# Design review: a nanobody against a type VI immunity family protein

The starting design was a 126-residue nanobody (VHH) directed at a type VI immunity family protein from Candidatus Thiosymbion oneisti. All structures and binding effects described here were computed, and none was measured.

Target, possibly a single domain: MKNLFSSQALEQFFPEDEEGYALTAFGFYFSFRFPDGYRRELRRRCAEICADYWRLCGRDLAWMITPKTCLWQRIPEGYSMQQWLQGFPDQDWVWSMIFHSGRIPSEAAEYQITGIGDSTQTYSYSYLTLVLPVTWFAQNPGQHPIELFLRWSAILQARDGSAGLGLIPPEDTPKRGRTSKLAAAFRKQFPGAELVNPLGQQNMFWGLLSVNWLTMISSECIEKLGGVAGIKTRLANEALGGE

Starting design: QVQLVESGGGLVQAGGSLRLSCAASGRTDSIYYMGWFRQAQGKEREFVATIDLDDGSTYYTNSVKGRFTISRDDATNTVYLQMNSLKPEDTAIYYCAARISSIFRFLPHPNFYQYWGQGTQVTVSS

In silico complex, binder last:
């Protein structure tokens, strides 16, 4: 995984639009799925995870959507997830969020939060996805992807989730379609990696979303795999074996 | 500004069909998605169907899937909802809605739509 961004073999995965803005990014993603995210408690738990992300790298974020109307704006100075939560009434309410580090709203970005909290009568799942640059953990050696995944999973009490390497499209729907053609080639180059698509597997109910470097499993399955320690050992061995 | 005008509602017997139309005018170049919502007496407005105006992709709520079809006519900025095999529970006011945001491909909640028509009544008798 190290040195992936300067390789000649990788150039095909970083196309730009006509104005020179990135149509892809490559990063570590953490994705969680849960039912009925419109509920006030789940919205609060999602905001708690995002506040933790914000503590780690919030200064790298530049763009957001407004809490209820979903219109692009630059992130105001001093903005916090507490202010995001205050954008909703103190009751169950459908929400969405995007925060990212792009130069413009439609650019693919290495720092990103994306999520939708809605009713299962409307969507199959609510979701929350967080993205960090692939180099971020090397630059932050006190942080470990397994520990972040487990901590965020516990806060949300999510049933389904995955983490791993991913090709990150922009949050602009017309531009997202332009990167879908790369998915098969990307998977060949990086086995177990994904084109990150929070809604692409929405018909999959309560099962594993994909086989990837980190896959969250129920407490019952964790015990069968030798507990949290056993999972950390297996995931560390897979990371050491990757290139 | 965008204005949306629905038409085609009415009374129909169960098993019948209706076709709703929604004509968009004004700043229509700013619209990324158009869709249909409905509101039955005493209930909240619920999602029915949406269409991506860029590539024509569609999404439907489960209760209408296979019976309703959303389509568009690019030349007239008009979106249609073909409703077949109608049931009494389809009785509602049907609203056309437009979304000017390009994010989140299929957002079925009313909060994500910026412009709304006046509504057209559909009544399905048993």
């Amino acid at each position: 995984m190290k040195n992936l961004f300067s390789s000649q073999a990788l150039e095909q995965f970083f196309p730009e639009d006509e104005e020179g803005y990135a149509l892809t990014a490559f990063g570590f993603y953490f994705s969680f799925r849960f039912p009925d995210g419109y509920r006030r408690e789940l919205r609060r738990r999602c905001a708690e995870i995002c506040a933790d992300y914000w503590r780690l790298c919030g200064r790298d974020l530049a763009w957001m959507i407004t809490p209820k109307t979903c219109l692009w704006q630059r992130i105001p100075e001093g903005y916090s997830m507490q202010q995001w939560l205050q954008g909703f009434p103190d009751q169950d309410w459908v929400w969405s969020m995007i925060f990212h580090s792009g130069r413009i709203p439609s650019e693919a970005a290495e720092y990103q939060i994306t999520g939708i909290g809605d009713s299962t009568q409307t969507y199959s799942y609510s979701y929350l996805t967080l993205v960090l640059p692939v180099t971020w953990f090397a630059q932050n050696p006190g942080q470990h992807p397994i520990e972040l995944f487990l901590r965020w999973s516990a806060i949300l009490q999510a049933r389904d989730g995955s983490a791993g390497l991913g090709l990150i499209p922009p949050e602009d729907t017309p531009k997202r379609g332009r990167t879908s053609k790369l998915a098969a080639a990307f998977r060949k180059q990086f086995p177990g990696a994904e084109l990150v698509n929070p809604l692409g597997q929405q018909n999959m109910f309560w099962g594993l979303l994909s086989v990837n470097w980190l896959t969250m499993i129920s407490s019952e399955c964790i015990e069968k795999l030798g507990g949290v320690a056993g999972i950390k050992t297996r995931l560390a061995n897979e990371a050491l074996g990757g290139e | 500004q965008v204005q949306l005008v629905e038409s085609g509602g009415g009374l129909v017997q169960a098993g019948g069909s209706l076709r709703l139309s929604c004509a968009a005018s004004g700043r229509t170049d700013s619209i990324y998605y158009m869709g249909w919502f409905r509101q039955a007496q005493g209930k909240e407005r619920e999602f029915v169907a949406t269409i991506d105006l860029d590539d024509g992709s569609t999404y439907y709520t489960n209760s209408v899937k296979g019976r309703f079809t959303i389509s568009r006519d690019d030349a007239t900025n008009t979106v249609y909802l073909q409703m077949n095999s109608l049931k009494p529970e389809d009785t509602a006011i049907y609203y056309c809605a437009a979304r000017i945001s390009s994010i989140f491909r299929f957002l079925p909640h009313p909060n994500f739509y910026q412009y709304w028509g006046q509504g057209t009544q559909v009544t399905v008798s048993s």

Numbering runs sequentially along each chain, without an antibody scheme.

The nanobody sat on the target mainly through CDR3. Its I103 lay against target I65, W72 and I98, while its F104 covered target I65, S96, I98, T114 and I116, a largely nonpolar strand surface. Binder S101, S102 and F106 added hydrogen bonds, as did Y33 in CDR1 and Y59 in CDR2. Each step was compared with the parent sequence, the best design up to that point.

## Step 1: Y32W

Y32W in CDR1 left predicted affinity about level. Tyrosine had grazed target P174, and the larger tryptophan rested against it more fully, to no evident benefit. Y32 was retained.

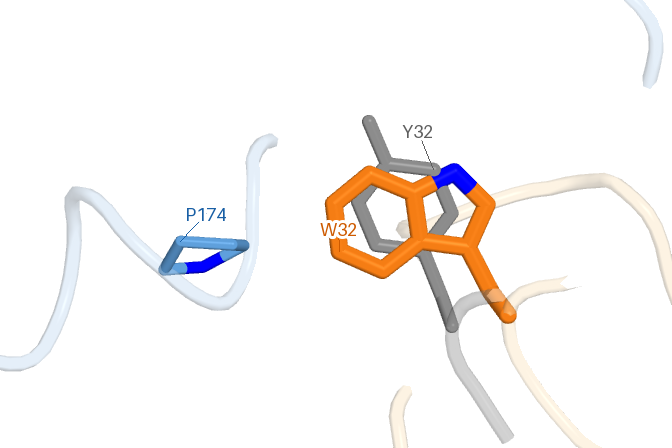
Y32W beside target P174, with the old side chain in gray, the new one in orange and the target in blue. In every panel, a dashed line is a polar contact in that particular model; some don't hold up in repeat predictions, and the text doesn't count them.

## Step 2: I103Y and F104Y

With I103Y and F104Y in CDR3, computed binding went down. The original residues had covered the target patch around I65 and I98, whereas the variant could not be placed reliably. Added bulk and hydroxyl groups may suit that nonpolar surface poorly, though the two effects were not separated. Neither change was kept.

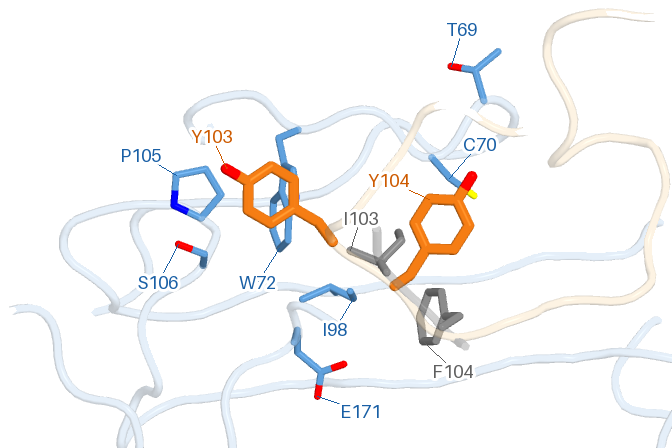
I103Y and F104Y laid onto the parent's pose, near target C70, W72, I98 and E171.

## Step 3: R105K and F112P

R105K and F112P, both in CDR3, made predicted affinity rise sharply. Arginine had leaned on target T173, which lysine only brushed. Phenylalanine had contacted target C70, V94 and S96, of which proline kept just C70.

These reduced contacts do not explain the gain. Proline restricts the backbone and may have favored a useful loop shape, but neither change was tested alone. Both entered the parent sequence.

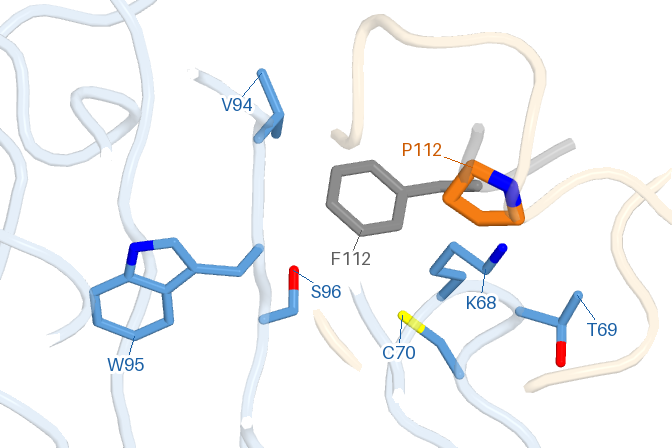
F112P with target C70, V94 and S96.

## Step 4: N111M

The CDR3 change N111M was predicted to diminish binding greatly. Asparagine had only skimmed target K68, T69 and W93, yet the methionine variant had no dependable placement. Such light contacts hardly account for the loss; perhaps the small polar residue supported the loop's conformation. N111 stayed.

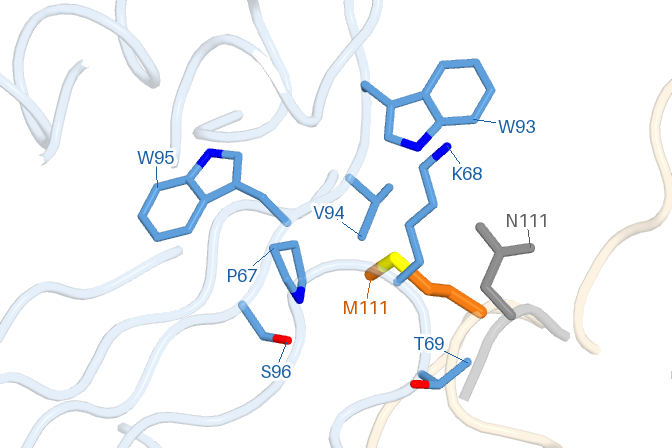
N111M near target K68, T69 and W93.

## Step 5: I103V

After I103V in CDR3, the modelled interface improved markedly. Isoleucine had contacted target I65, C70, W72 and I98 in the parent, and valine, one carbon smaller, kept all but C70. Elsewhere, binder I100 gained packing against target L71, and binder F106 against target T122 and Y123. Binder Y59 lost its hydrogen bond to the T122 backbone.

The smaller side chain may have let the loop settle more snugly while preserving hydrophobic contact. I103V was carried forward.

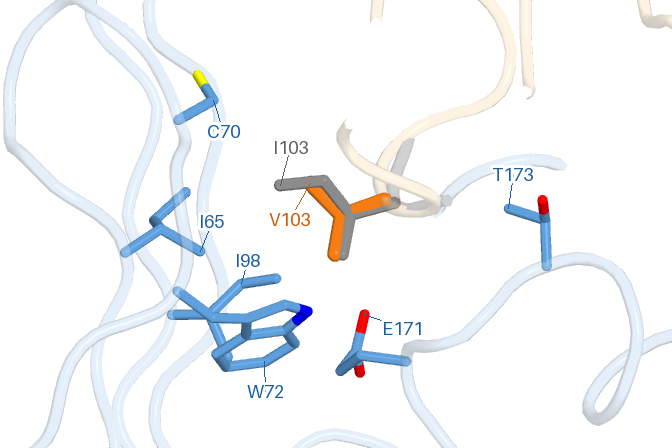
I103V among target I65, C70, W72 and I98.

## Step 6: L107G and P112A

Combining L107G and P112A in CDR3 sent computed binding far down. Leucine had lightly touched target C70, S96, I116 and Y123, and proline had rested on C70. The variant's position was uncertain. Both changes allow more backbone freedom, so a loosened loop is a plausible cause. The pair was dropped.

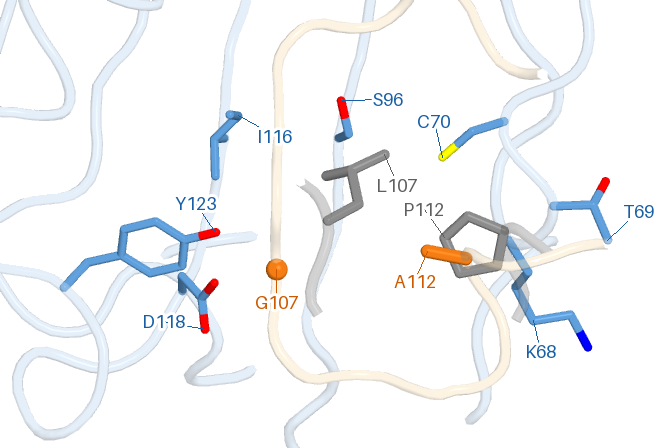
L107G and P112A with target C70, S96, I116 and Y123.

## Step 7: Q114R

With Q114R, near the end of CDR3, predicted affinity fell steeply. Glutamine had hydrogen-bonded to the backbone of target T69 and lain against L71, while arginine held no lasting contact. Binder N62 gained a hydrogen bond to the target Q121 backbone, but binder I100 and F106 lost their packing on target L71 and T122, respectively. The longer, charged side chain apparently could not stand in for the amide, and Q114 remained.

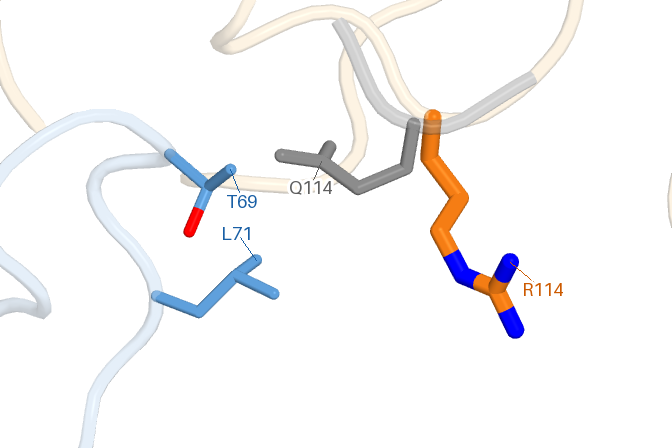
Q114R beside target T69 and L71.

## Step 8: Q114D

Q114D caused the modelled interface to deteriorate severely. In place of glutamine's contacts with target T69 and L71, no trustworthy arrangement emerged. Since both charges fared poorly here, glutamine's reach and neutral amide probably mattered. The change was discarded.

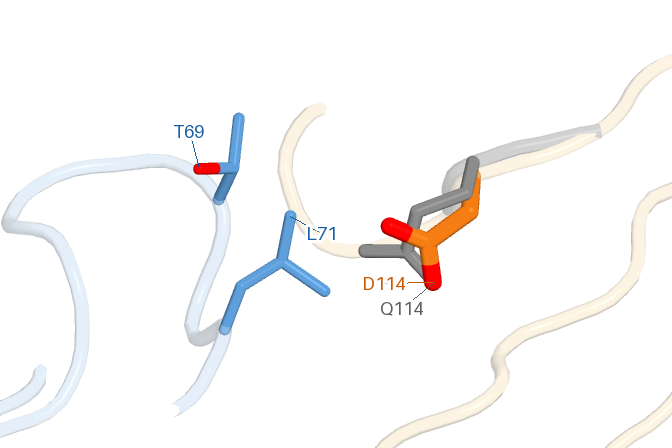
Q114D laid onto the parent's pose, beside target T69 and L71.

## Step 9: D54E and F104S

D54E in CDR2 and F104S in CDR3 were together predicted to diminish binding substantially. Glutamate preserved aspartate's contact with target P174. Serine gave up phenylalanine's packing on target S96, I98, T114 and I116, and merely grazed T173, R176 and L199.

The nanobody shifted, bringing its K105 against target I98 and I116 and into a hydrogen bond with Y127. Binder I100, F106 and N111 lost their packing on target L71, T122 and K68, respectively. Removal of the aromatic ring seems the likelier cause, although it was not isolated. Neither change was adopted.

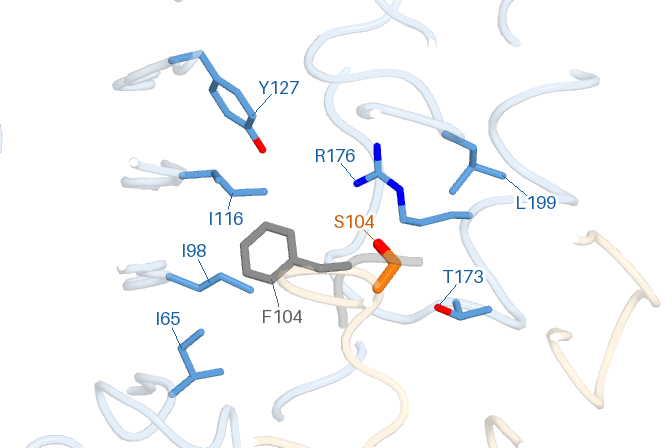
F104S with target I98, I116, Y127, T173, R176 and L199.

## Step 10: Y32F

Y32F made no appreciable difference to computed binding. In this parent the tyrosine rested on target P174, and phenylalanine did likewise, suggesting that the hydroxyl contributed little. The parent sequence stood.

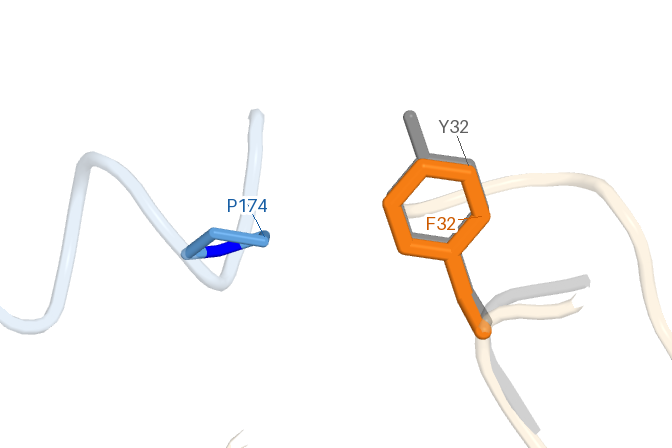
Y32F next to target P174.

## Step 11: F104N and L107H

When F104N and L107H were introduced into CDR3, predicted affinity fell a long way. Phenylalanine had covered the target strands around I98 and I116, with leucine making glancing contact nearby. The variant found no convincing position. More polar side chains would plausibly be costly to bury there, and the pair was set aside.

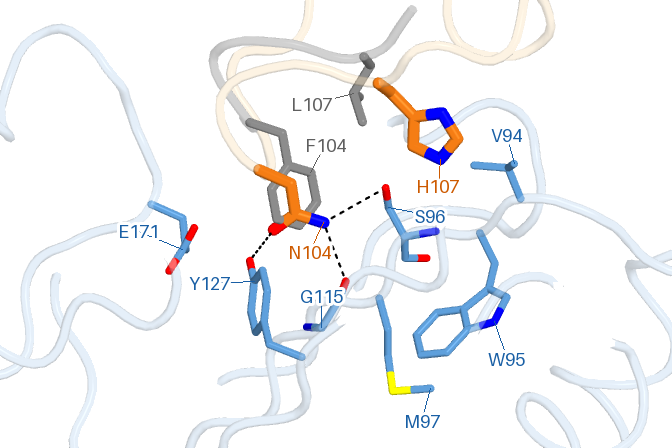
F104N and L107H near target V94, S96, M97 and Y127.

## Step 12: F104R and H109Y

Under F104R and H109Y, the modelled interface deteriorated heavily. Besides the strand contacts of binder F104, the CDR3 histidine had packed against target V94 and D118 and hydrogen-bonded to D118. No reliable pose was obtained. Putting a charge at a nonpolar patch, disturbing the D118 bond, or both could explain this. The parent was kept.

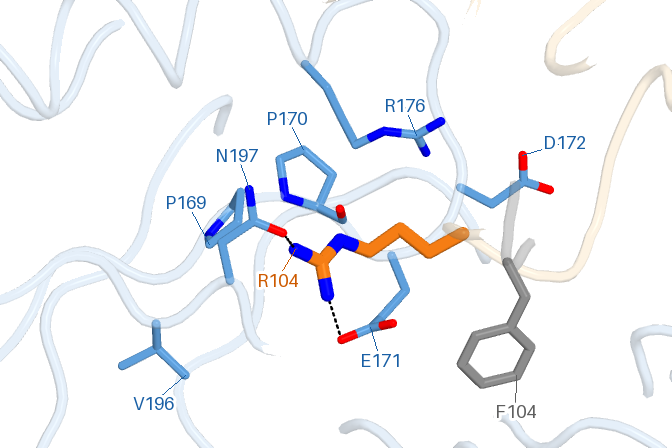
F104R with target E171, D172, R176 and N197.

## Step 13: S102H and F106L

S102H and F106L in CDR3 brought computed binding down. Histidine retained serine's hydrogen bond to target D172 and its backbone bonds to T173, and added packing against D172. Leucine kept the backbone hydrogen bond to target Y123 but lost phenylalanine's packing on T122 and Y123. Binder Y32 also stopped packing against target P174.

With these hydrogen bonds intact, lost packing is the more plausible explanation, though either change could have contributed. Neither was carried forward.

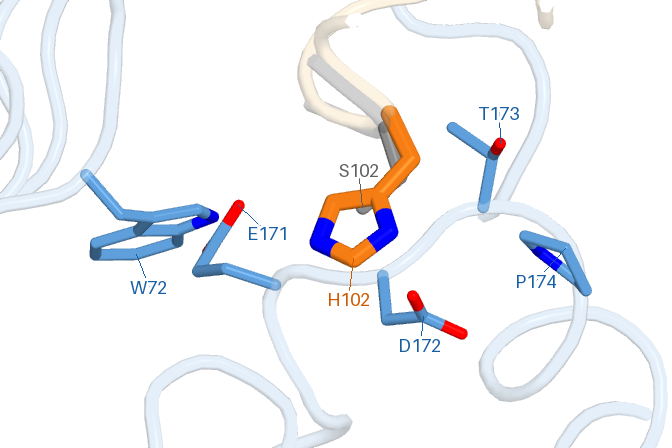
S102H beside target D172, T173 and P174.

## Step 14: S102Y and F104Y

The pair S102Y and F104Y was predicted to diminish binding drastically. Serine had bonded to target D172 and T173, and phenylalanine had lain across the strands, but the variant's placement was unresolved. Crowding at binder position 102 or burial of a hydroxyl at 104 may have been responsible. Both changes were rejected.

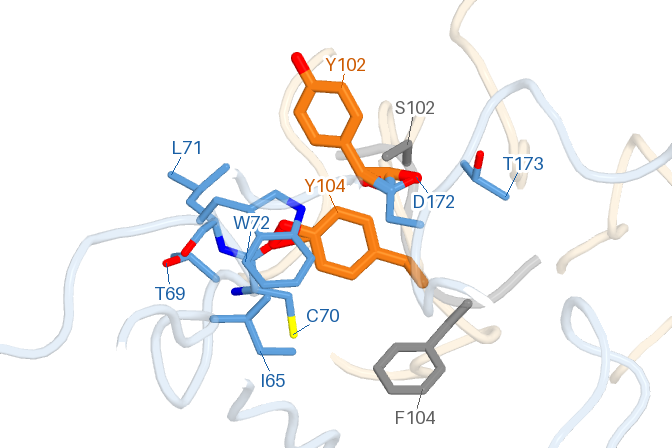
S102Y and F104Y with target I65, W72, D172 and T173.

## Step 15: Y33K

Following Y33K in CDR1, predicted affinity fell sharply. Tyrosine had hydrogen-bonded to target T173, and with lysine the complex could not be modelled with confidence. A flexible, charged chain was probably a poor substitute for a hydroxyl held on a rigid ring. Y33 stayed.

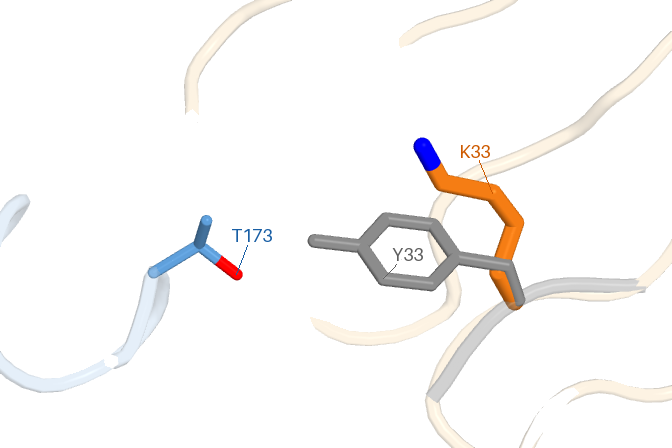
Y33K laid onto the parent's pose, near target T173.

## Step 16: D54S

D54S in CDR2 left computed binding essentially unchanged. Aspartate had rested on target P174, whereas serine only brushed T173 and P174. Neither the charge nor that packing appeared essential, and the parent sequence was retained.

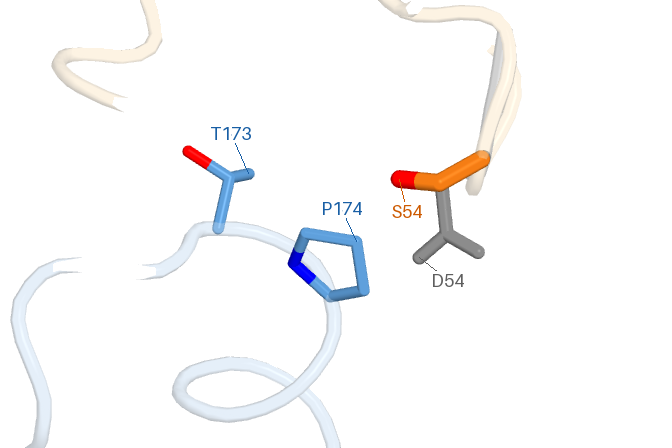
D54S beside target T173 and P174.

## The final design: I103V, R105K and F112P

The best design overall came from step 5, and its predicted affinity was far above that of the start. Its interface was modelled with confidence.

Final sequence: QVQLVESGGGLVQAGGSLRLSCAASGRTDSIYYMGWFRQAQGKEREFVATIDLDDGSTYYTNSVKGRFTISRDDATNTVYLQMNSLKPEDTAIYYCAARISSVFKFLPHPNPYQYWGQGTQVTVSS

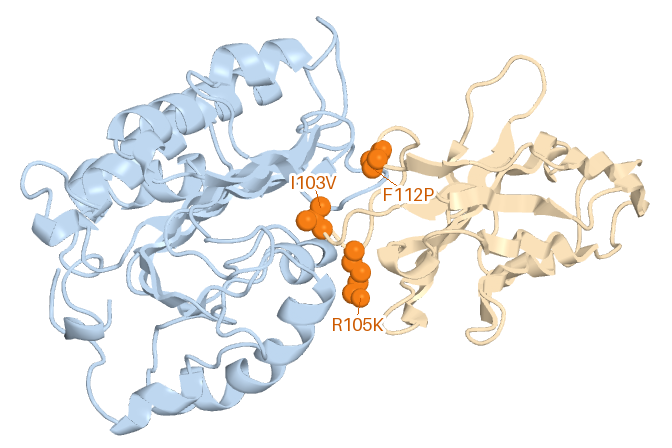
The whole final complex, with the target in pale blue, the binder in pale orange and the side chains that differ from the start as orange spheres.

## What this target wants from a binder

The predictions favor a CDR3 that lays hydrophobic side chains on the target's strands. Binder position 103 did best with a compact valine against target I65, W72 and I98. Position 104 did best with phenylalanine over target S96, I98, T114 and I116. Every variant replacing F104 lost predicted affinity, although each also carried a second change.

Around this core, the models favor keeping the hydrogen bonds from binder Y33 to target T173, S101 to the C70 backbone, S102 to D172 and T173, H109 to D118, and Q114 to the T69 backbone. They also favor an aromatic binder F106 against target T122 and Y123, asparagine at binder position 111, and K105 with P112 as a pair.

Binder position 32 tolerated other aromatic residues and position 54 tolerated serine, with no gain. The predictions argue against polar or charged replacements at 104, a charge at 114, lysine at 33, methionine at 111, and loosening 107 and 112 together.